The starting design is a 93-residue minibinder that sits with its second and third helices against the FAD assembly factor SdhE from Alphaproteobacteria. All structures here are computed, and every effect on binding is a prediction drawn from them, not a measurement.

Target sequence: MNDEITNLKKIIRYRSLYSGTKETDIIYKRIIIDKLDNLNKEELLLLSSLFNEISDNVIFNFLTKKSKPSIKYQDLINKLINET

Starting design: QLLLLKDLGPVKDTPEGQFNFIAKLLKSKYSNAIYAATVELEKEDPSVPDKAKDIIKSIGQGKKKFSDFSKEHKKVIKKIGKKAAKKLGLKVN

Predicted starting complex, target first:
């Protein structure tokens, strides 16, 4: 039970650390990595879907408020941005 | 240019075959298998995540060809690629 959530957090952490540019590394750490423990299982699964479906450039623009996320991801992105 | 899961395999059971496979995965919707493999390998060897970071970033950026990796990194490439292939149900030959 706890192993599933723990593994999901590690997968997301490694995806965030391994695929970013220098610009995305700072934003991914502050907005995503540092907040993984605040997300429930449904939110973690949605975040995993975001990484699978959306490129880093587009995600970066969502997280820096340069573009509006689709409705599917809007509540998740707002939670991540607003809980600094 | 949609890459189907079956088009990713079969995967050669060599370090270079696993390098080529990882490069394909990073351009596909199946790249999560790489990170899941890293999580599992970490349980056996806690040094794997740091090595995997260097490997995966270098491959994804197109900065290194297979011959540019150290012998130690080539061993990690094989382990990650083999485990990722198994997680996706692909044959490793």
């Amino acid at each position: 039970m706890n192993d599933e959530i723990t593994n999901l957090k590690k997968i997301i952490r490694y995806r965030s650390l391994y695929s970013g540019t220098k610009e995305t590394d700072i934003i991914y750490k502050r907005i995503i990595i540092d907040k993984l423990d605040n997300l429930n299982k449904e939110e973690l699964l949605l975040l995993s879907s975001l990484f699978n479906e959306i490129s880093d450039n587009v995600i970066f623009n969502f997280l820096t408020k340069k573009s509006k996320p689709s409705i599917k991801y809007q509540d998740l992105i707002n939670k991540l941005i607003n809980e600094t | 240019q949609l890459l189907l899961l079956k088009d990713l395999g079969p995967v050669k059971d060599t370090p270079e075959g696993q390098f080529n496979f990882i490069a394909k995965l990073l351009k596909s919707k199946y790249s999560n298998a790489i990170y899941a493999a890293t999580v599992e390998l970490e349980k056996e060897d806690p040094s794997v995540p740091d090595k995997a970071k260097d490997i995966i970033k270098s491959i994804g950026q197109g900065k290194k060809k297979f011959s540019d990796f150290s012998k130690e990194h080539k061993k990690v490439i094989k382990k990650i690629g083999k485990k990722a292939a198994k997680k996706l149900g692909l044959k490793v030959n």

On binder helix 2, Y35, A36, T38 and V39 cover a helical patch around target I11 and Y14. Binder N32 hydrogen-bonds to target S48, while binder E42 pairs with target K10 and hydrogen-bonds to Y14. On helix 3, P49, A52, K53, I56 and K57 gather around the target's loop residue Y18, and K57 forms a salt bridge with target D25. Each trial mutates the incumbent, the best design so far, and is compared with it.

Trial 1 is K29->N/I56->N, and should it be adopted, the target is predicted to be held far more weakly. Binder K29, in a loop, only grazes target N52, whereas I56 rests against target Y18. The variant has no reliable pose. A polar amide is plausibly a poor partner for that ring, but the mutations are not tested separately.

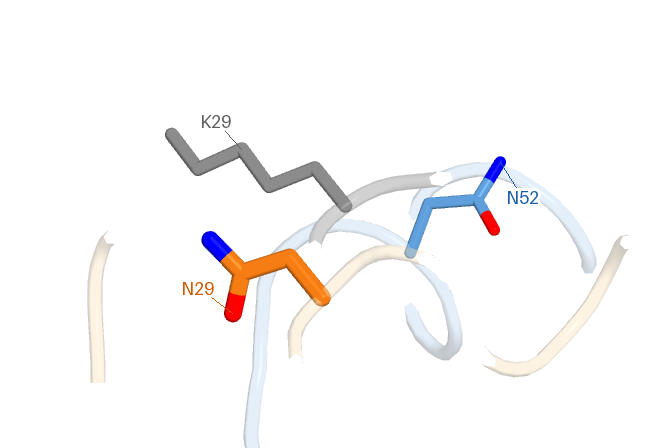
K29->N near target N52, with the old side chain gray, the new one orange and target residues blue. Dashes in these pictures mark polar contacts in a single prediction; the text counts only contacts that most of the models share.

Trial 2 is Y35->E/I56->S, for which the computed affinity declines steeply. Binder Y35 lies across target I11, Y14, R15 and Y18, and I56 adds cover for Y18. No dependable complex emerges. Both mutations trade a large, mostly nonpolar side chain for a smaller polar one, which probably strips away packing.

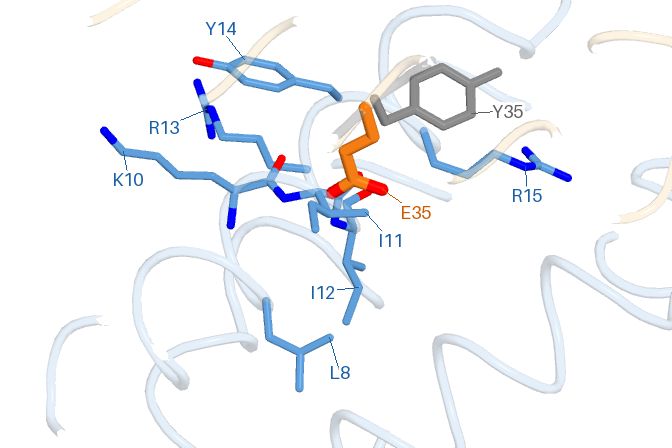
Y35->E laid onto the earlier design's pose, near target I11, Y14 and R15.

Trial 3 gives the K43->P/P49->E variant, modelled to associate less readily than the incumbent. Binder K43 only brushes target N7, but P49 sits on target Y14 and makes a backbone hydrogen bond with Y18. The new pose is uncertain. Proline may distort helix 2, or glutamate may suit the aromatic surface poorly.

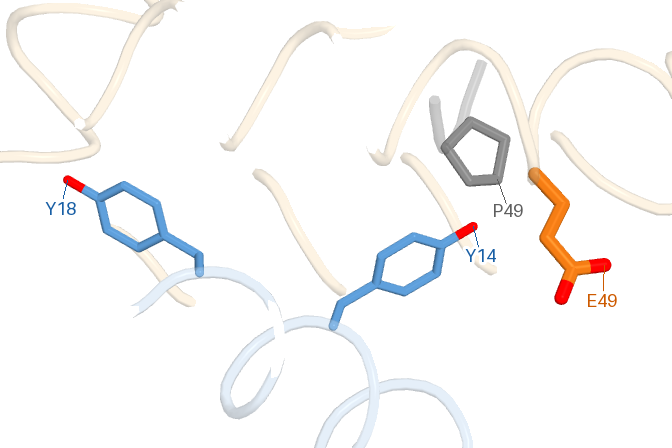
P49->E beside target Y14 and Y18.

Trial 4 introduces A52->Y/K57->Y, which greatly decreases the predicted affinity. Both binder positions originally touch target Y18, and K57 also pairs with target D25. The variant cannot be placed with confidence. Two new rings may crowd Y18, and tyrosine cannot form a salt bridge.

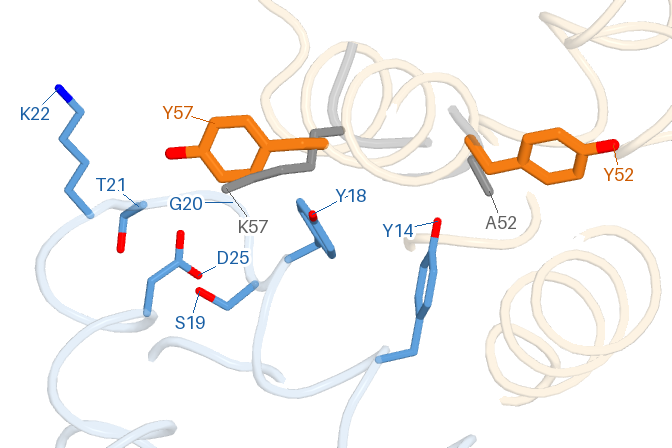
K57->Y and A52->Y with target Y14, Y18, G20 and D25.

Trial 5 changes the binder by A36->R, and what follows for modelled binding is severe impairment. The alanine's methyl group fits against target I11, and with arginine no trustworthy pose is found. Because this mutation comes alone, the loss belongs to position 36. The likely reason is that a long, charged chain fits badly in a close hydrophobic contact.

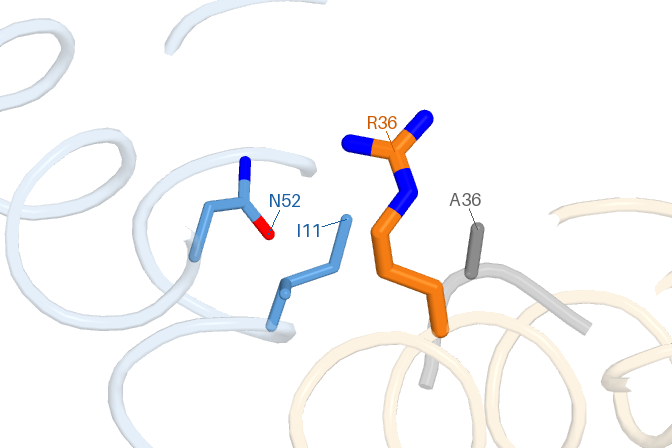
A36->R with target I11 and N52.

Trial 6 is P49->A/K53->G, with which the binder is expected to bind less tightly. Binder P49 contacts target Y14 and Y18, and the K53 chain runs along Y18. The variant's placement is unclear. Both mutations remove carbon from around the tyrosines, and glycine may also loosen helix 3.

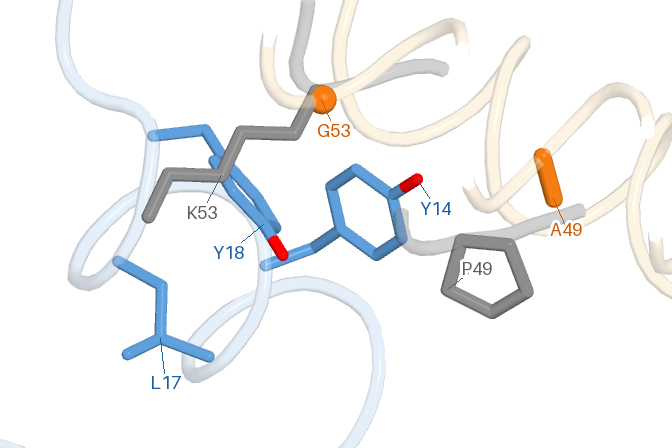
P49->A and K53->G with target Y14, L17 and Y18.

Trial 7 is V39->S/A52->E, and if it is adopted, the predicted hold on the target becomes much weaker. Binder V39 nestles among target N7, K10, I11 and Y14, while A52 meets Y18. No convincing pose results. Serine would underfill the valine's place and glutamate would bring charge against a ring, so either could be responsible.

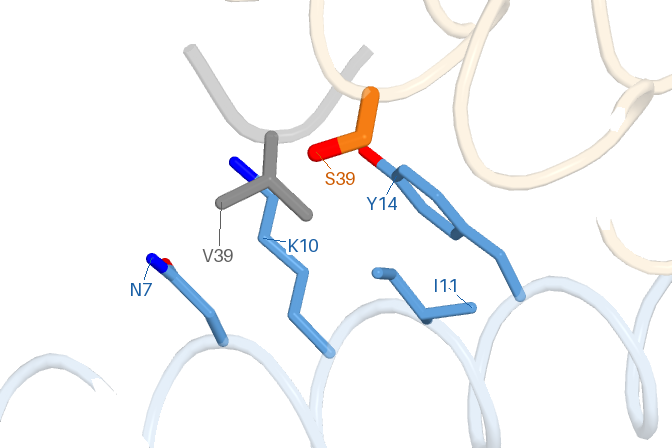
V39->S among target N7, K10, I11 and Y14.

Trial 8 is T38->V/G60->R, for which the predicted affinity improves. On helix 2, valine keeps threonine's contact with target Y14, offering a methyl in place of a hydroxyl. On helix 3, G60 has no lasting contact, but arginine reaches target S19 and hydrogen-bonds to the backbone of Y18. The gain comes even though R60 lies near the like charge of target R15 and binder E42 loses its salt bridge to target K10. Neither mutation can take the credit alone, and both are carried forward.

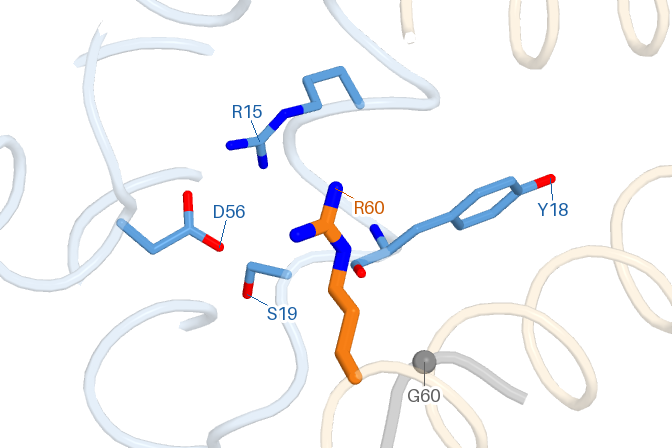
G60->R with target R15, Y18, S19 and D56.

Trial 9 gives the I56->F variant, computed to associate less readily than the incumbent. Phenylalanine touches target Y18 just as isoleucine does, but binder K57 loses its own contact with that ring. The larger, flatter side chain may disturb the fit of its neighbors, so being hydrophobic seems not to be enough here.

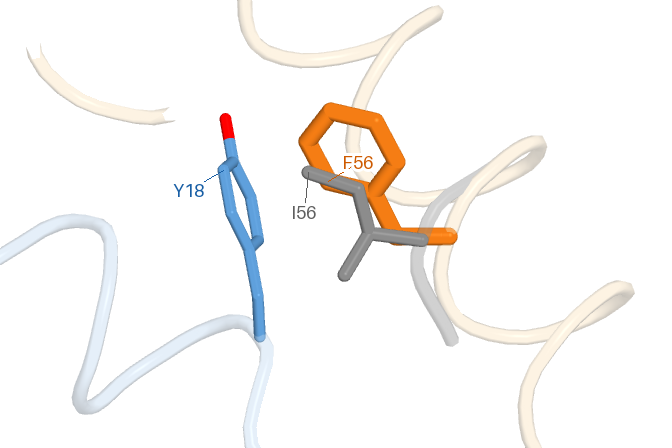
I56->F against target Y18.

Trial 10 introduces K57->G, which increases the modelled affinity. The lysine lies against target Y18 and G20 and pairs with D25, whereas glycine hardly reaches Y18 or G20. However, binder K53 now takes over the salt bridge to D25, while R60 loses its hydrogen bond to the Y18 backbone. One reading is that removing the long chain lets the target loop settle while a neighbor supplies the charge. This would also fit the poor showing of the variant with bulky Y57. G57 joins the incumbent.

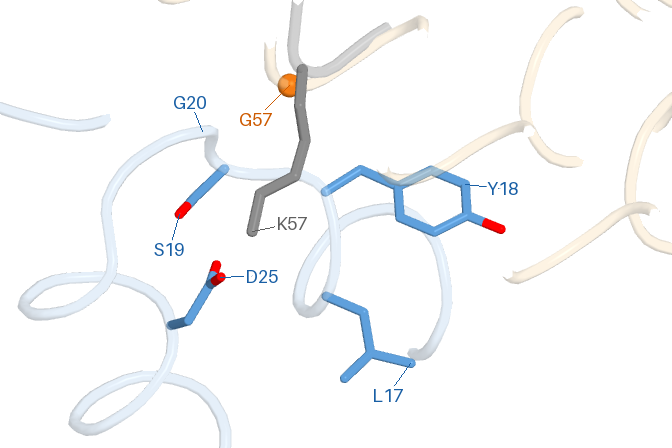
K57->G with target Y18, G20 and D25.

Trial 11 changes the binder by N32->I/A52->F, and the predicted result is a large impairment. Binder N32 touches target I11 and hydrogen-bonds to S48. Isoleucine gives up that bond and spreads over target I11, R15 and N52, while binder F52 remains against Y18. Binder E42 regains target K10, but helix 3 loses the salt bridges from K53 to target D25 and from R60 to target D56, along with Q61's contact with target G20. The added bulk may shift that helix, though the blame cannot be divided.

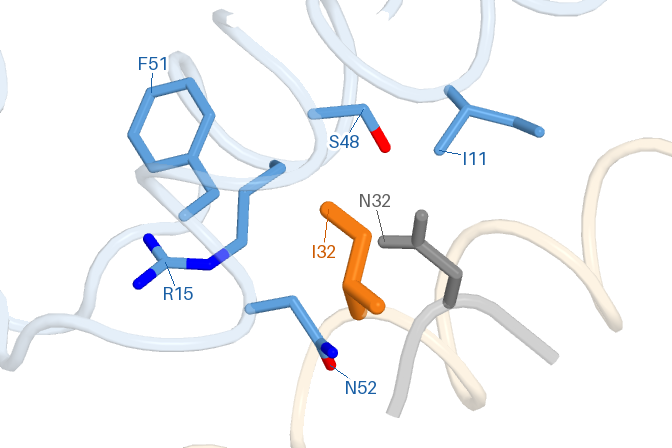
N32->I with target I11, R15, S48 and N52.

Trial 12 is A52->Y alone, with which the binder is expected to bind less tightly. Alanine sits snugly on target Y18, but the much larger tyrosine scarcely meets it. Binder E42 recovers its salt bridge to target K10 and binder K63 gains a hydrogen bond to the backbone of target G20, yet these do not compensate. Position 52 appears to suit a small side chain, consistent with the earlier variants carrying tyrosine, glutamate or phenylalanine there.

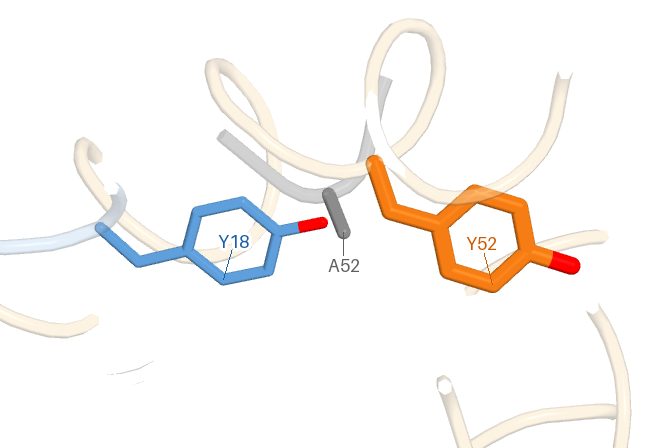
A52->Y beside target Y18.

Trial 13 is K63->R, and should it be adopted, the target is predicted to be held more tightly. In the incumbent, this loop lysine makes no persistent contact. Arginine hydrogen-bonds to the backbone of target G20. The charge is unchanged, so the benefit probably comes from the guanidinium group's reach and its several hydrogen-bond donors. R63 is kept.

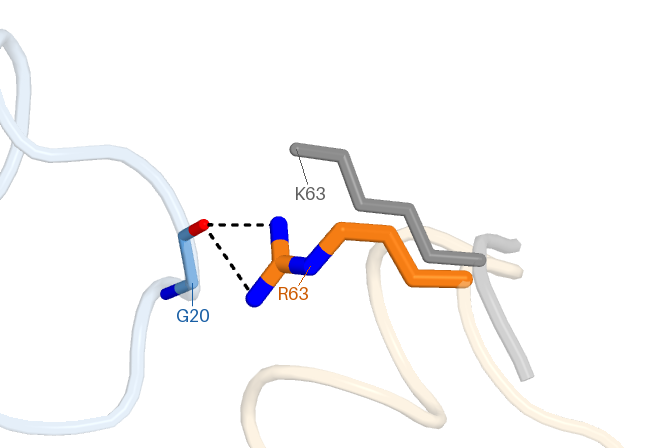
K63->R near target G20.

Trial 14 is E42->F/K53->Q, for which the computed affinity falls sharply. Binder E42 hydrogen-bonds to target Y14, and K53 both lies along Y18 and pairs with D25. The variant has no well-defined pose. Phenylalanine cannot make that hydrogen bond and glutamine cannot make the salt bridge, so either loss may matter.

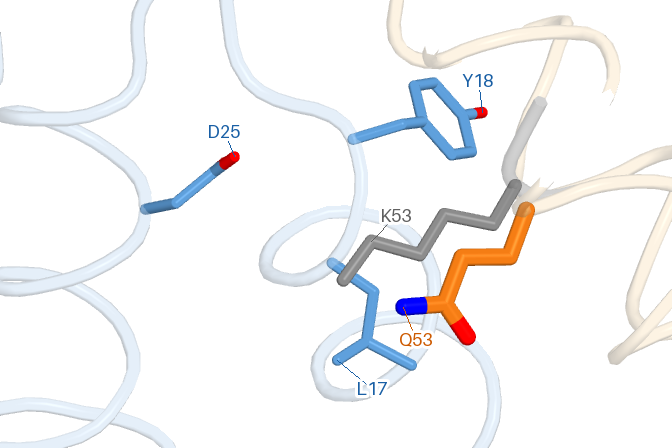
K53->Q with target L17, Y18 and D25.

Trial 15 gives the K24->R variant, predicted to associate about as readily as the incumbent. Position 24 is on binder helix 1, and neither side chain makes steady contact with the target. The lysine-to-arginine exchange that helps at position 63 apparently finds no partner here, so K24 stays.

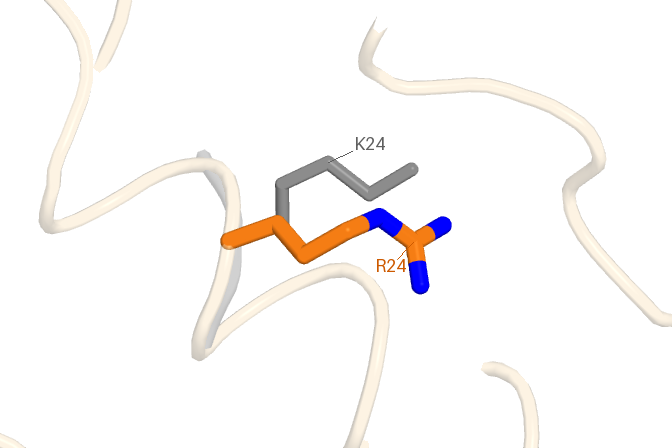
K24->R, with no target residue close enough to be drawn.

Trial 16 introduces Y35->F/K53->Y, which greatly decreases the predicted affinity. Binder F35 retains the tyrosine's contacts with target I11, Y14, R15 and Y18. Binder Y53 touches target L17 and Y18, but offers D25 only a neutral hydrogen bond in place of a salt bridge. Losing the charge pair is a plausible cause, although the missing hydroxyl at position 35 may contribute, and the contacts hardly explain so large a drop.

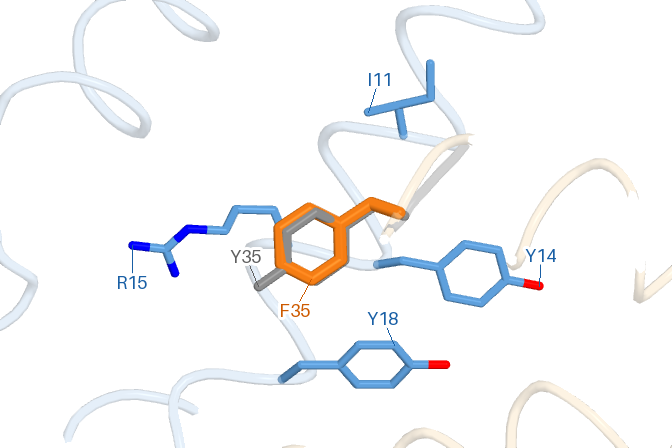
Y35->F with target I11, Y14, R15 and Y18.

The best design overall is the one from trial 13, carrying T38->V/K57->G/G60->R/K63->R. It is predicted to bind far better than the start, and its interface is modelled with confidence.

Final design: QLLLLKDLGPVKDTPEGQFNFIAKLLKSKYSNAIYAAVVELEKEDPSVPDKAKDIIGSIRQGRKKFSDFSKEHKKVIKKIGKKAAKKLGLKVN

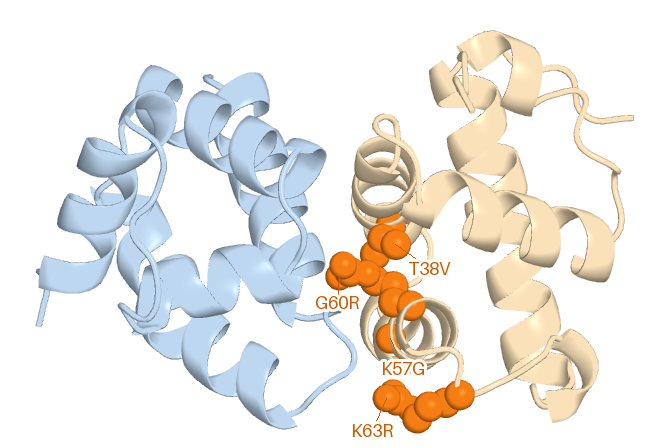
The whole final complex, with the target pale blue, the binder pale orange and the side chains that differ from the start as orange spheres.

For this target, the predictions favor a close, largely nonpolar fit around I11, Y14 and Y18. On binder helix 2, that means a broad aromatic at 35, a small residue at 36 and valines at 38 and 39. On helix 3, it means proline at 49, alanine at 52, isoleucine at 56 and no side chain at 57. The evidence is most direct for positions 36, 52, 56 and 57, where single mutations are tested.

Around that core, the favored design places polar groups beside specific partners. Binder N32 meets target S48, E42 meets Y14, and K53 supplies a positive charge for D25. Binder R60 pairs with target D56, while Q61 and R63 hydrogen-bond to the target backbone at S19 and G20. The bridge from binder E42 to target K10 appears dispensable.

The predictions argue against a large charged residue at binder position 36 and aromatic rings at 52 or 56. Less directly, they also discourage polar replacements in the core and removing the charge at 53.